# Substitutions in a minibinder against a DUF469 domain-containing protein

The target is a DUF469 domain-containing protein from Pseudomonadota, or possibly one domain of it: MTTQRSRRLRKKLRVDEFQEMGFDFSVELKQPLDESQADALVDAFLDEVVIPRGLEFGGWINGGFICKAGRGSATDADREAVADWFKARAEVSDANVSPLVDAWH

The starting design is a 72-residue minibinder: QPPEYIRYTIYVEEEGDTLNVRIEDEDGEVIATLENVTFSEFRQYLRSLGYPRISLPRDPETGRFYILRYAQ

Computed backbone of the complex, before any changes:
């Protein structure tokens, strides 16, 4: 008979009840941005969405990966917030987010 | 006390099927250089630092992108 993993091991491996979910996103710009414009857009995204929602980000203004800071999962509300924020930007023609996916495996 | 975030700047240059990578901390100090690595090797390196996943959307002019991580 198979013995279940200990809670400590499941937590270390981020599996089962300790699974952590994140999502990818993509952004289409209306026109290329210069360095100053690109930096301003990224800074605004980090300051207005990523940090206030307790998330982590890896990527650029054209897309990336979002997960929860520390332990836990990003949510469908986070997916909507990211997509809606980019779609509201004058620089952006379209934005899409993936379904939630396992961030570690 | 609000959480502390650290921004890393990652420069990626593609050379054929491999990548050359430079990683800087928020003070501009180079903390890693990876030469002639595959995407899989680069992903494994970032995972070993506690960043679970990337895709490679980055600035086409400079090859840079950011990782914003929560530091305790």
């Amino acid at each position: 008979m198979t013995t279940q993993r200990s809670r400590r091991l499941r937590k270390k491996l981020r599996v089962d009840e300790f699974q952590e979910m994140g999502f990818d996103f993509s952004v289409e710009l209306k026109q290329p941005l210069d360095e100053s414009q690109a930096d301003a857009l990224v800074d605004a995204f980090l300051d207005e969405v990523v940090i206030p929602r307790g998330l982590e980000f890896g990527g650029w203004i054209n897309g990336g990966f979002i997960c929860k800071a520390g332990r836990g999962s990003a949510t469908d509300a986070d997916r909507e917030a990211v997509a809606d924020w980019f779609k509201a930007r004058a620089e952006v023609s379209d934005a899409n987010v993936s379904p939630l996916v396992d961030a570690w495996h | 006390q609000p959480p502390e975030y650290i921004r890393y700047t990652i420069y990626v240059e593609e050379e054929g099927d491999t990548l050359n990578v430079r990683i800087e901390d928020e003070d501009g100090e180079v903390i890693a250089t990876l030469e002639n690595v595959t995407f899989s090797e680069f992903r494994q390196y970032l995972r070993s630092l506690g960043y679970p996943r990337i895709s490679l959307p980055r600035d086409p002019e400079t090859g840079r992108f950011y990782i914003l991580r929560y530091a305790q």

The site centers on the target strand from L55 to W60, which pairs with the binder's fourth strand through backbone hydrogen bonds. On one side, a helical stretch of the target presents acidic E35, D39 and D43 and nonpolar V42, L46, V50 and I51. The site also takes in target D24, F65, C67 and the tail from V101 to W104, which face a binder loop.

All structures and binding outcomes here come from prediction, not measurement. Each trial makes a substitution in the running best, initially the starting design.

## The strand pairing and its surroundings

Trial 1 makes Y66K in the binder's fourth strand, where the tyrosine hydrogen-bonds to target D39, lies against V42 and W60, and pairs with the G59 backbone. Computed binding goes down sharply. Lysine keeps these contacts except the one to D39, with which it forms no salt bridge. The position probably needs a ring that covers nonpolar surface while holding a hydroxyl toward the acid.

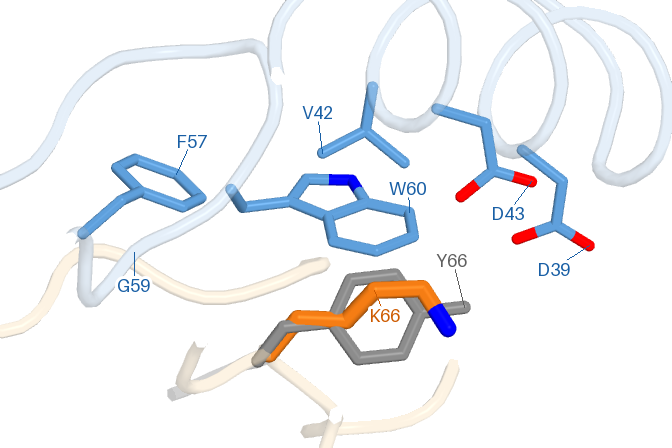
Binder Y66K is shown with the old side chain in gray, the new one in orange, and target residues including D39, V42, G59 and W60 in blue. In every panel, a dashed line is a polar contact in that particular model; the text counts only contacts that most of the models share.

In trial 2, Y51F removes the hydroxyl from a binder loop tyrosine that rests on target F57 and G58 and hydrogen-bonds to the G58 backbone. The substitution is predicted to boost binding and is carried forward. Phenylalanine retains the packing without the hydrogen bond, suggesting that the hydroxyl does not repay the cost of taking it out of water.

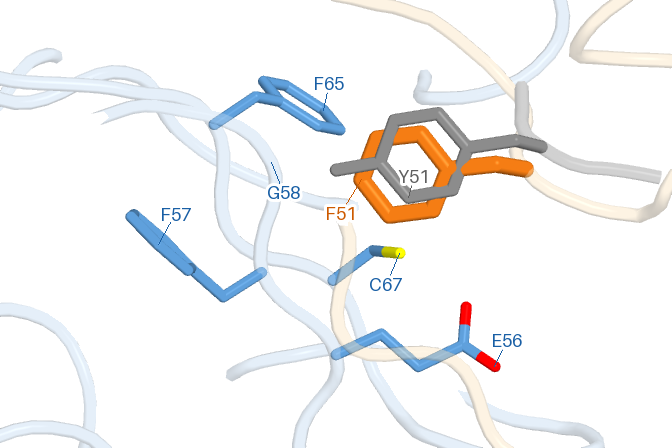
Binder Y51F appears with target E56, F57, G58, F65 and C67.

Trial 3 tests L68S. This fourth-strand leucine nestles against target L46, V50 and I51 while its backbone pairs with F57. Serine is expected to hurt greatly. It preserves the pairing but reaches only L46 among the nonpolar helix residues. Although binder Y5 now touches target V50, the small polar side chain likely leaves the patch poorly filled.

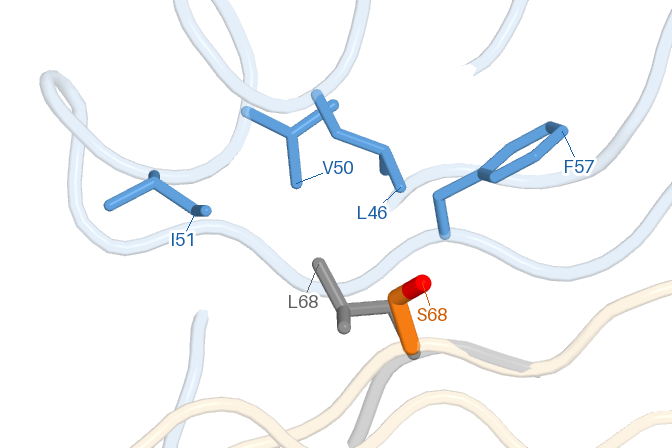
Binder L68S is drawn beside target L46, V50, I51 and F57.

Trial 4, T9K, replaces a threonine in the binder's first strand that has no persistent contact with the target. Computed binding goes down steeply. Lysine makes no lasting contact either, and binder R7 gains one with target L46. The contacts do not explain the loss.

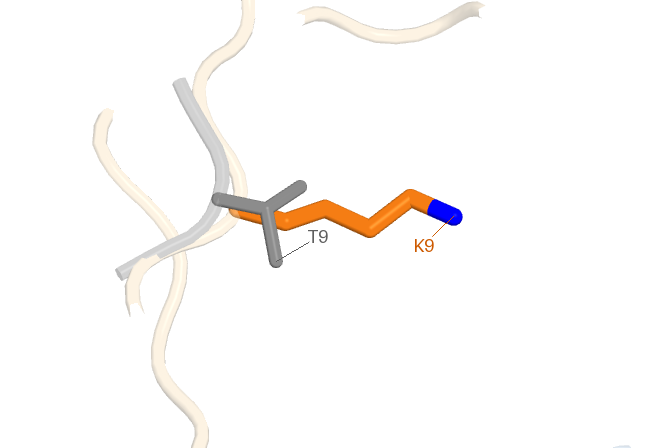
Binder T9K is shown with no target residue near enough to draw.

## The flanks of the paired strands

Trial 5 introduces P52Y in the binder loop, where proline sits against target C67, A103 and W104. This is predicted to diminish binding. Tyrosine touches only W104, and binder R47 loses both its packing against that tryptophan and its hydrogen bond to the tryptophan's backbone. The compact, rigid proline seems to fit the target's tail better than a large aromatic group does.

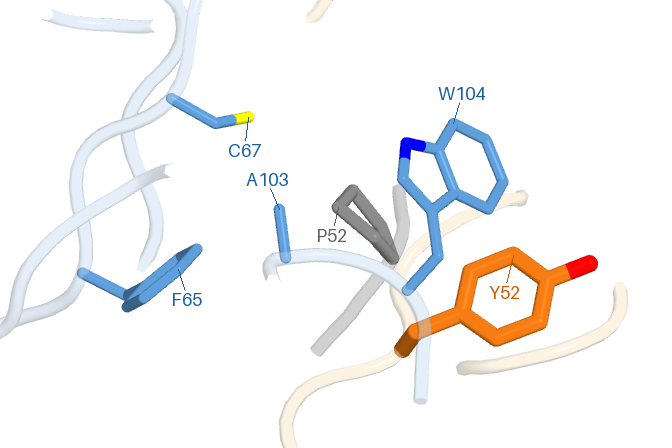
Binder P52Y appears with target F65, C67, A103 and W104.

In trial 6, F65Y adds a hydroxyl to the binder's fourth-strand phenylalanine, which lies over target G59. The addition is expected to hurt badly. Tyrosine contacts target G58 as well as G59, and binder P57 gains a contact with target N62, so lost packing is not an evident cause. One possibility is that the hydroxyl is buried without a partner.

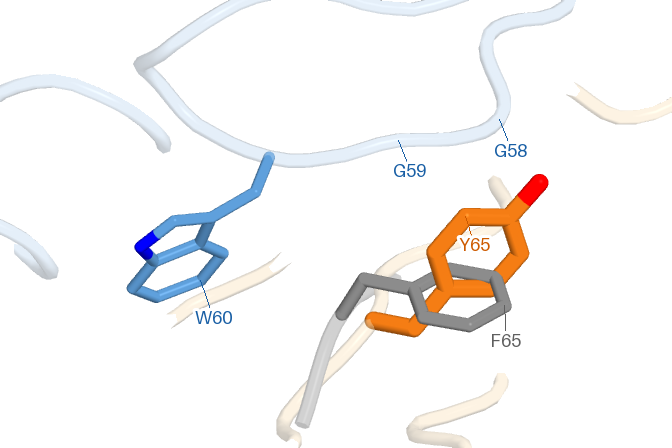
Binder F65Y is shown beside target G58, G59 and W60.

Trial 7 makes R7V in the binder's first strand, replacing an arginine that forms a salt bridge with target D43. Computed binding goes down. Valine has no stable target contact, and binder Y5 loses its packing and hydrogen bond with target L55, while binder Y70 gains a hydrogen bond to the target I51 backbone. A long, positive side chain probably helps secure this edge against the acidic helix.

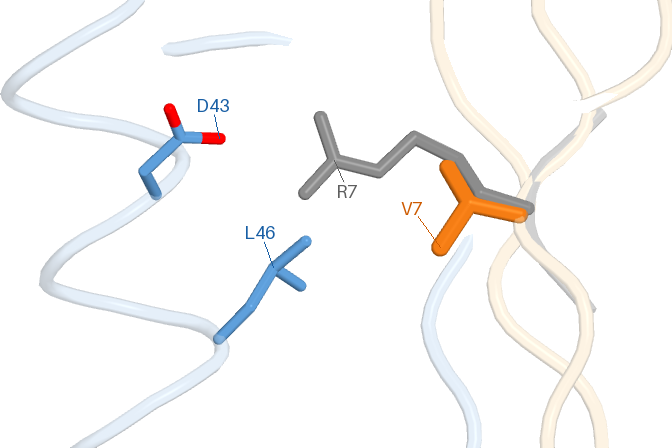
Binder R7V is drawn with target D43 and L46.

Trial 8, R64V, alters the binder's fourth strand, where arginine forms salt bridges with target E35 and D39 and leans on W60. The substitution is predicted to diminish binding. Valine still meets W60, and the backbone of binder R58 gains a hydrogen bond to target N62, but the salt bridges are gone. Lost charge pairing is the likely cause.

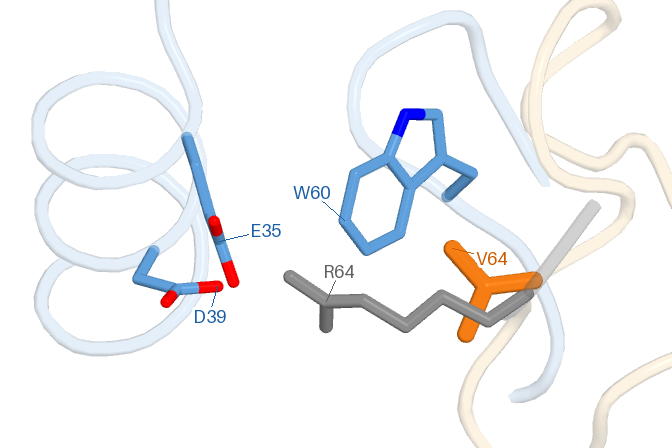
Binder R64V appears with target E35, D39 and W60.

## The binder loop and the ends of the fourth strand

Trial 9 places I54R in the binder loop, where isoleucine has no regular contact with the target. Computed binding goes up, and the running best becomes Y51F+I54R. The new arginine takes over from binder R53 a salt bridge with target D24 and packing against target F65. Binder F51 and P52 now also reach that phenylalanine. A better-seated loop may account for the gain, even though binder R47 comes near the like-charged target R14.

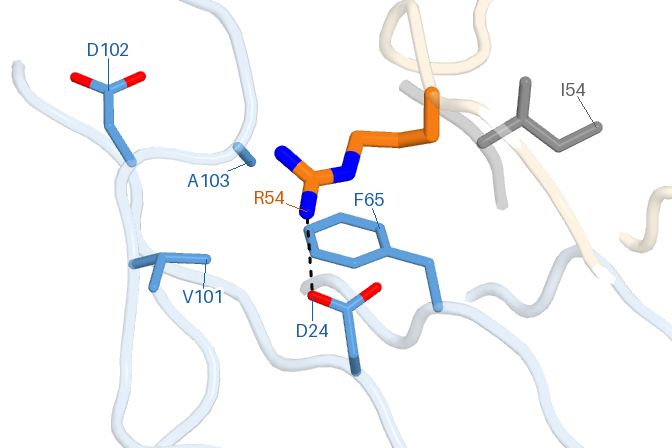
Binder I54R is shown with target D24, F65, V101, D102 and A103.

Trial 10 tests Y70E in the binder's fourth strand. The tyrosine lies against target E56 and A69, and its backbone hydrogen-bonds to E56. Glutamate is expected to hurt severely in this design. The variant cannot be placed reliably on the target, so its contacts are unknown. Repulsion from target E56 is conceivable, but remains a guess.

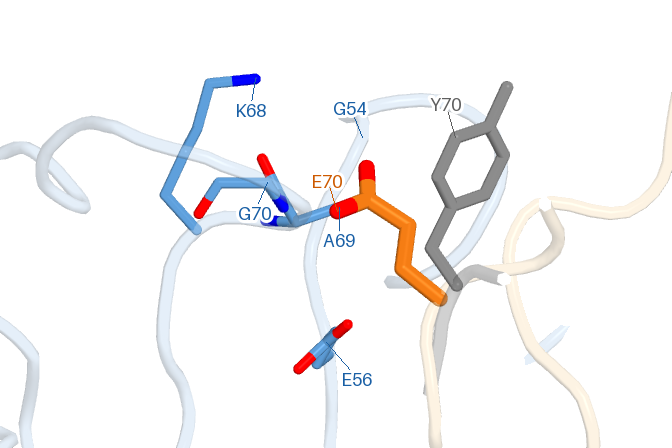
The binder Y70E variant is laid onto the earlier design's pose, with target G54, E56, K68, A69 and G70.

In trial 11, R54H replaces the binder arginine that pairs with target D24 and touches target F65. Histidine is predicted to boost binding, making the running best Y51F+I54H relative to the start. It has no persistent target contact itself. However, binder R53 returns to target F65 and hydrogen-bonds to the backbones of D102 and A103. Binder R47 is no longer close to target R14, and binder R58 loses its backbone hydrogen bond to target N62. Since arginine and histidine both improve on isoleucine, position 54 may act mainly by arranging its neighbors.

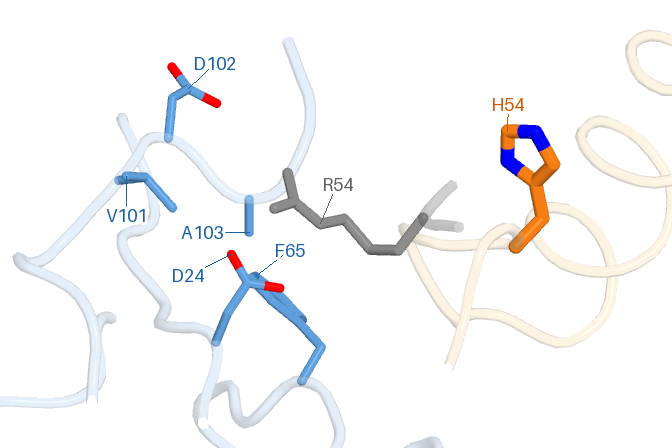
Binder R54H is drawn with target D24, F65, V101, D102 and A103.

Trial 12 makes R64K, exchanging the binder arginine that engages target E35, D39 and W60 for another positive residue. Computed binding is essentially unchanged, and the running best keeps arginine. Lysine holds the D39 salt bridge and the W60 contact but lets go of E35. Taken with the valine result, this suggests that a positive charge near D39 matters more than the link to E35.

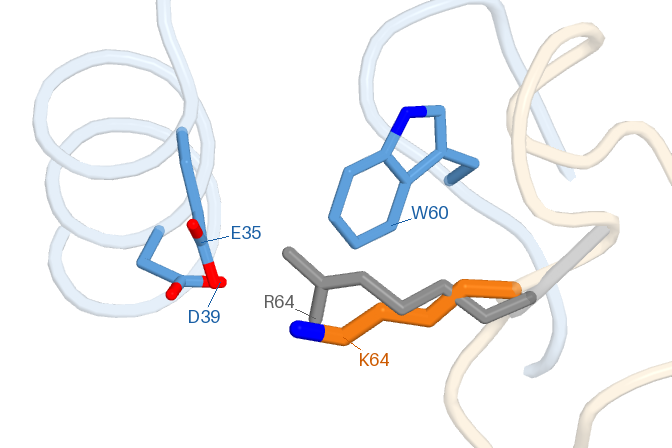
Binder R64K appears beside target E35, D39 and W60.

Trial 13, R58W, changes a binder loop arginine that only grazes target W60 and N62. It is predicted to diminish binding greatly. Tryptophan makes equally marginal contact, while binder P52 parts from target F65 and binder R53 loses its hydrogen bonds to target D102 and A103. The bulky ring may disturb the loop's shape, with effects several residues away.

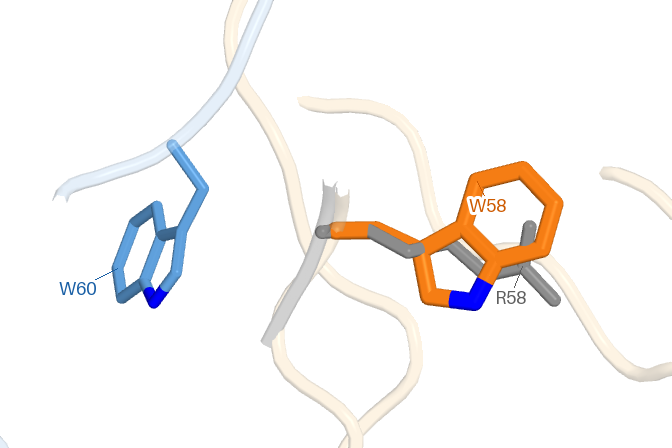
Binder R58W is shown with target W60.

## The rim of the interface and beyond

Trial 14 introduces Q44E in the binder's helix, at a glutamine with no lasting target contact. The substitution is expected neither to help nor to hurt appreciably and is not kept. Glutamate does not engage the target either, which probably explains why the added charge is tolerated.

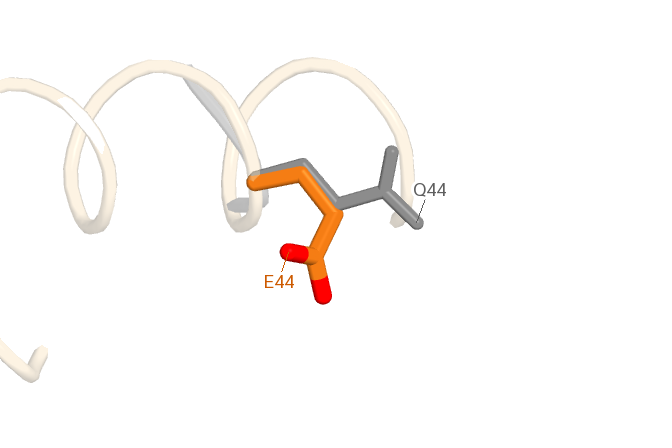
Binder Q44E is shown with no target residue within drawing distance.

Trial 15 applies Y70E to a running best that now carries H54. Here the binder tyrosine touches target A69 and hydrogen-bonds through its backbone to E56. Computed binding stays about level, and tyrosine is retained. Glutamate preserves both interactions, so the ring appears dispensable in this design. The contrast with trial 10 points to a dependence on binder residue 54 that neither the local contacts nor simple charge repulsion explains.

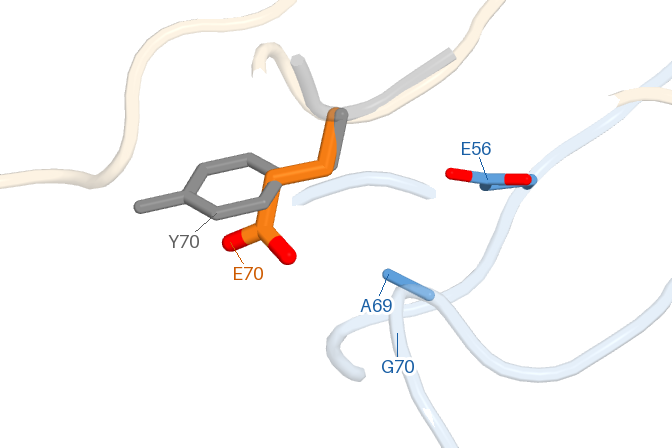
Binder Y70E is drawn with target E56, A69 and G70.

In trial 16, Q1H changes the binder's first residue, which makes no consistent contact with the target. Predicted binding hardly moves, and the substitution is set aside. Histidine likewise finds no steady partner, as might be expected of a chain end outside the interface.

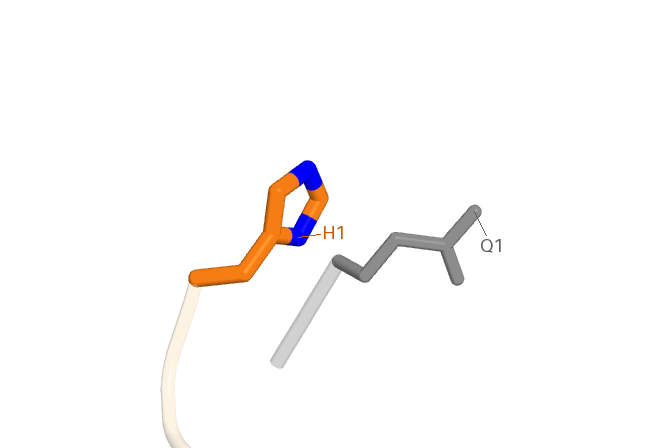
Binder Q1H is shown with the old binder laid onto the new pose and no target residue close enough to draw.

## The center of the interface

Trial 17 makes I67T in the binder's fourth strand, where isoleucine only brushes target F57 and G58. Computed binding goes down sharply. No dependable binding arrangement emerges for the variant, so contacts cannot account for the result. The isoleucine may support the binder's own fold, holding the strand in a way that the smaller, more polar threonine cannot.

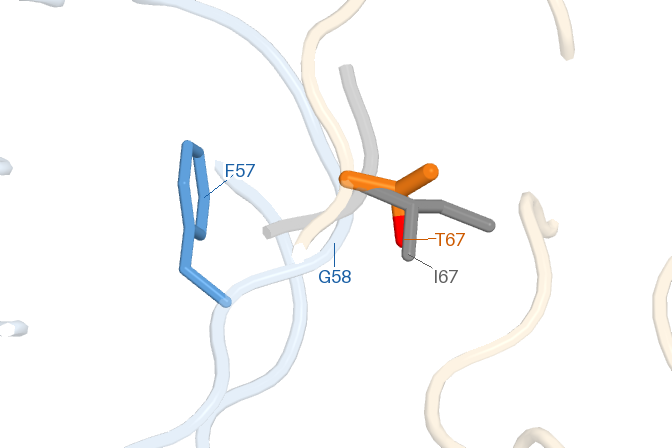
Binder I67T appears with target F57 and G58.

Trial 18 tests L68H at the binder leucine that covers target L46, V50 and I51 and pairs with the F57 backbone. Histidine is expected to hurt greatly. It keeps L46 and the pairing, trades V50 and I51 for F57 and W60, and adds a hydrogen bond to the F57 backbone. The binder shifts: its R7 gains target D39 and W60, its F51 leaves target E56, and its R53 leaves target F65 and bonds differently to A103. As with serine, a polar side chain seems ill suited to the nonpolar helix patch.

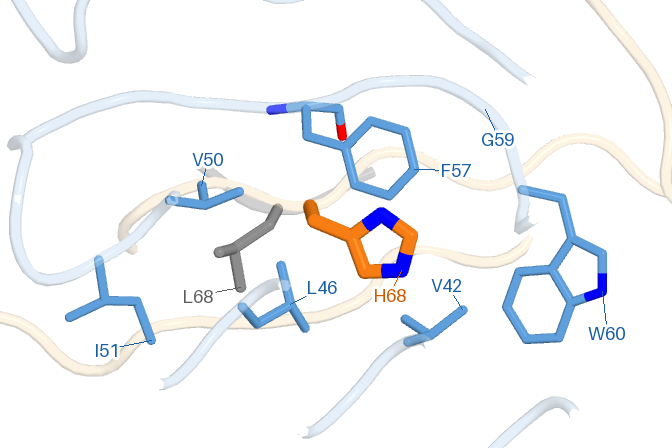
Binder L68H is shown among target residues including L46, V50, I51, F57 and W60.

Trial 19, F51L, replaces the binder loop phenylalanine that now spans target E56, F57, G58 and F65. The substitution is predicted to diminish binding severely. Leucine only skims E56, and binder R53 loses its hold on target F65, D102 and A103. Both tyrosine and phenylalanine lie against F57 and G58, so a flat ring is probably needed to cover this surface and steady the loop.

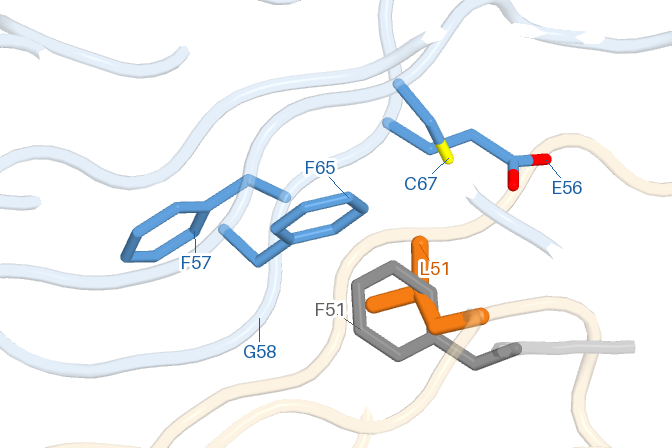
Binder F51L is drawn with target E56, F57, G58, F65 and C67.

## The whole interface

The overall best design is Y51F+I54H, with a confidently modelled interface and computed binding far above that of the start: QPPEYIRYTIYVEEEGDTLNVRIEDEDGEVIATLENVTFSEFRQYLRSLGFPRHSLPRDPETGRFYILRYAQ

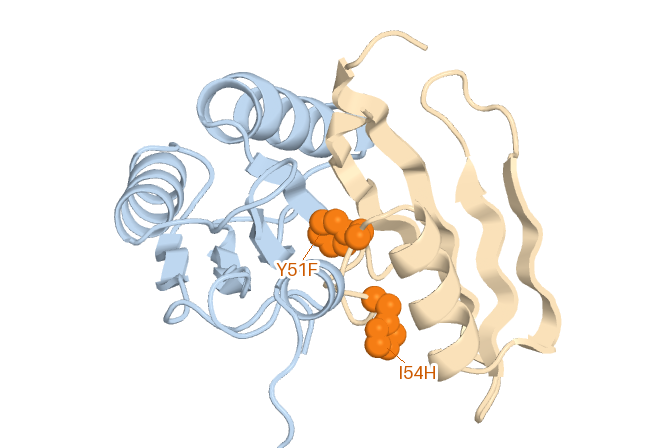
The whole final complex is shown with the target in pale blue, the binder in pale orange and the Y51F+I54H side chains as orange spheres.

The predictions favor a binder strand that pairs with the backbone of target F57 and G59. On that strand, they favor Y66 against target D39, V42 and W60, and nonpolar L68 against target L46, V50 and I51. Binder F65 and I67 are also best kept, since even modestly more polar replacements are predicted to be very costly. Toward the acidic helix, positive side chains are preferred to valine: arginine at binder position 7 for target D43, and arginine or lysine at 64 for target D39.

In the binder loop, the predictions favor an aromatic ring without a hydroxyl at 51, a compact proline at 52, and histidine at 54, which appears to let binder R53 engage the backbone of the target's tail. They argue against tyrosine at 52, tryptophan at 58 and, in the first strand, lysine at 9, even though the latter two positions have little or no target contact. Binder positions 1 and 44 tolerate the substitutions tried, whereas glutamate at 70 is tolerated in only one of two backgrounds, leaving tyrosine the safer choice for predicted binding.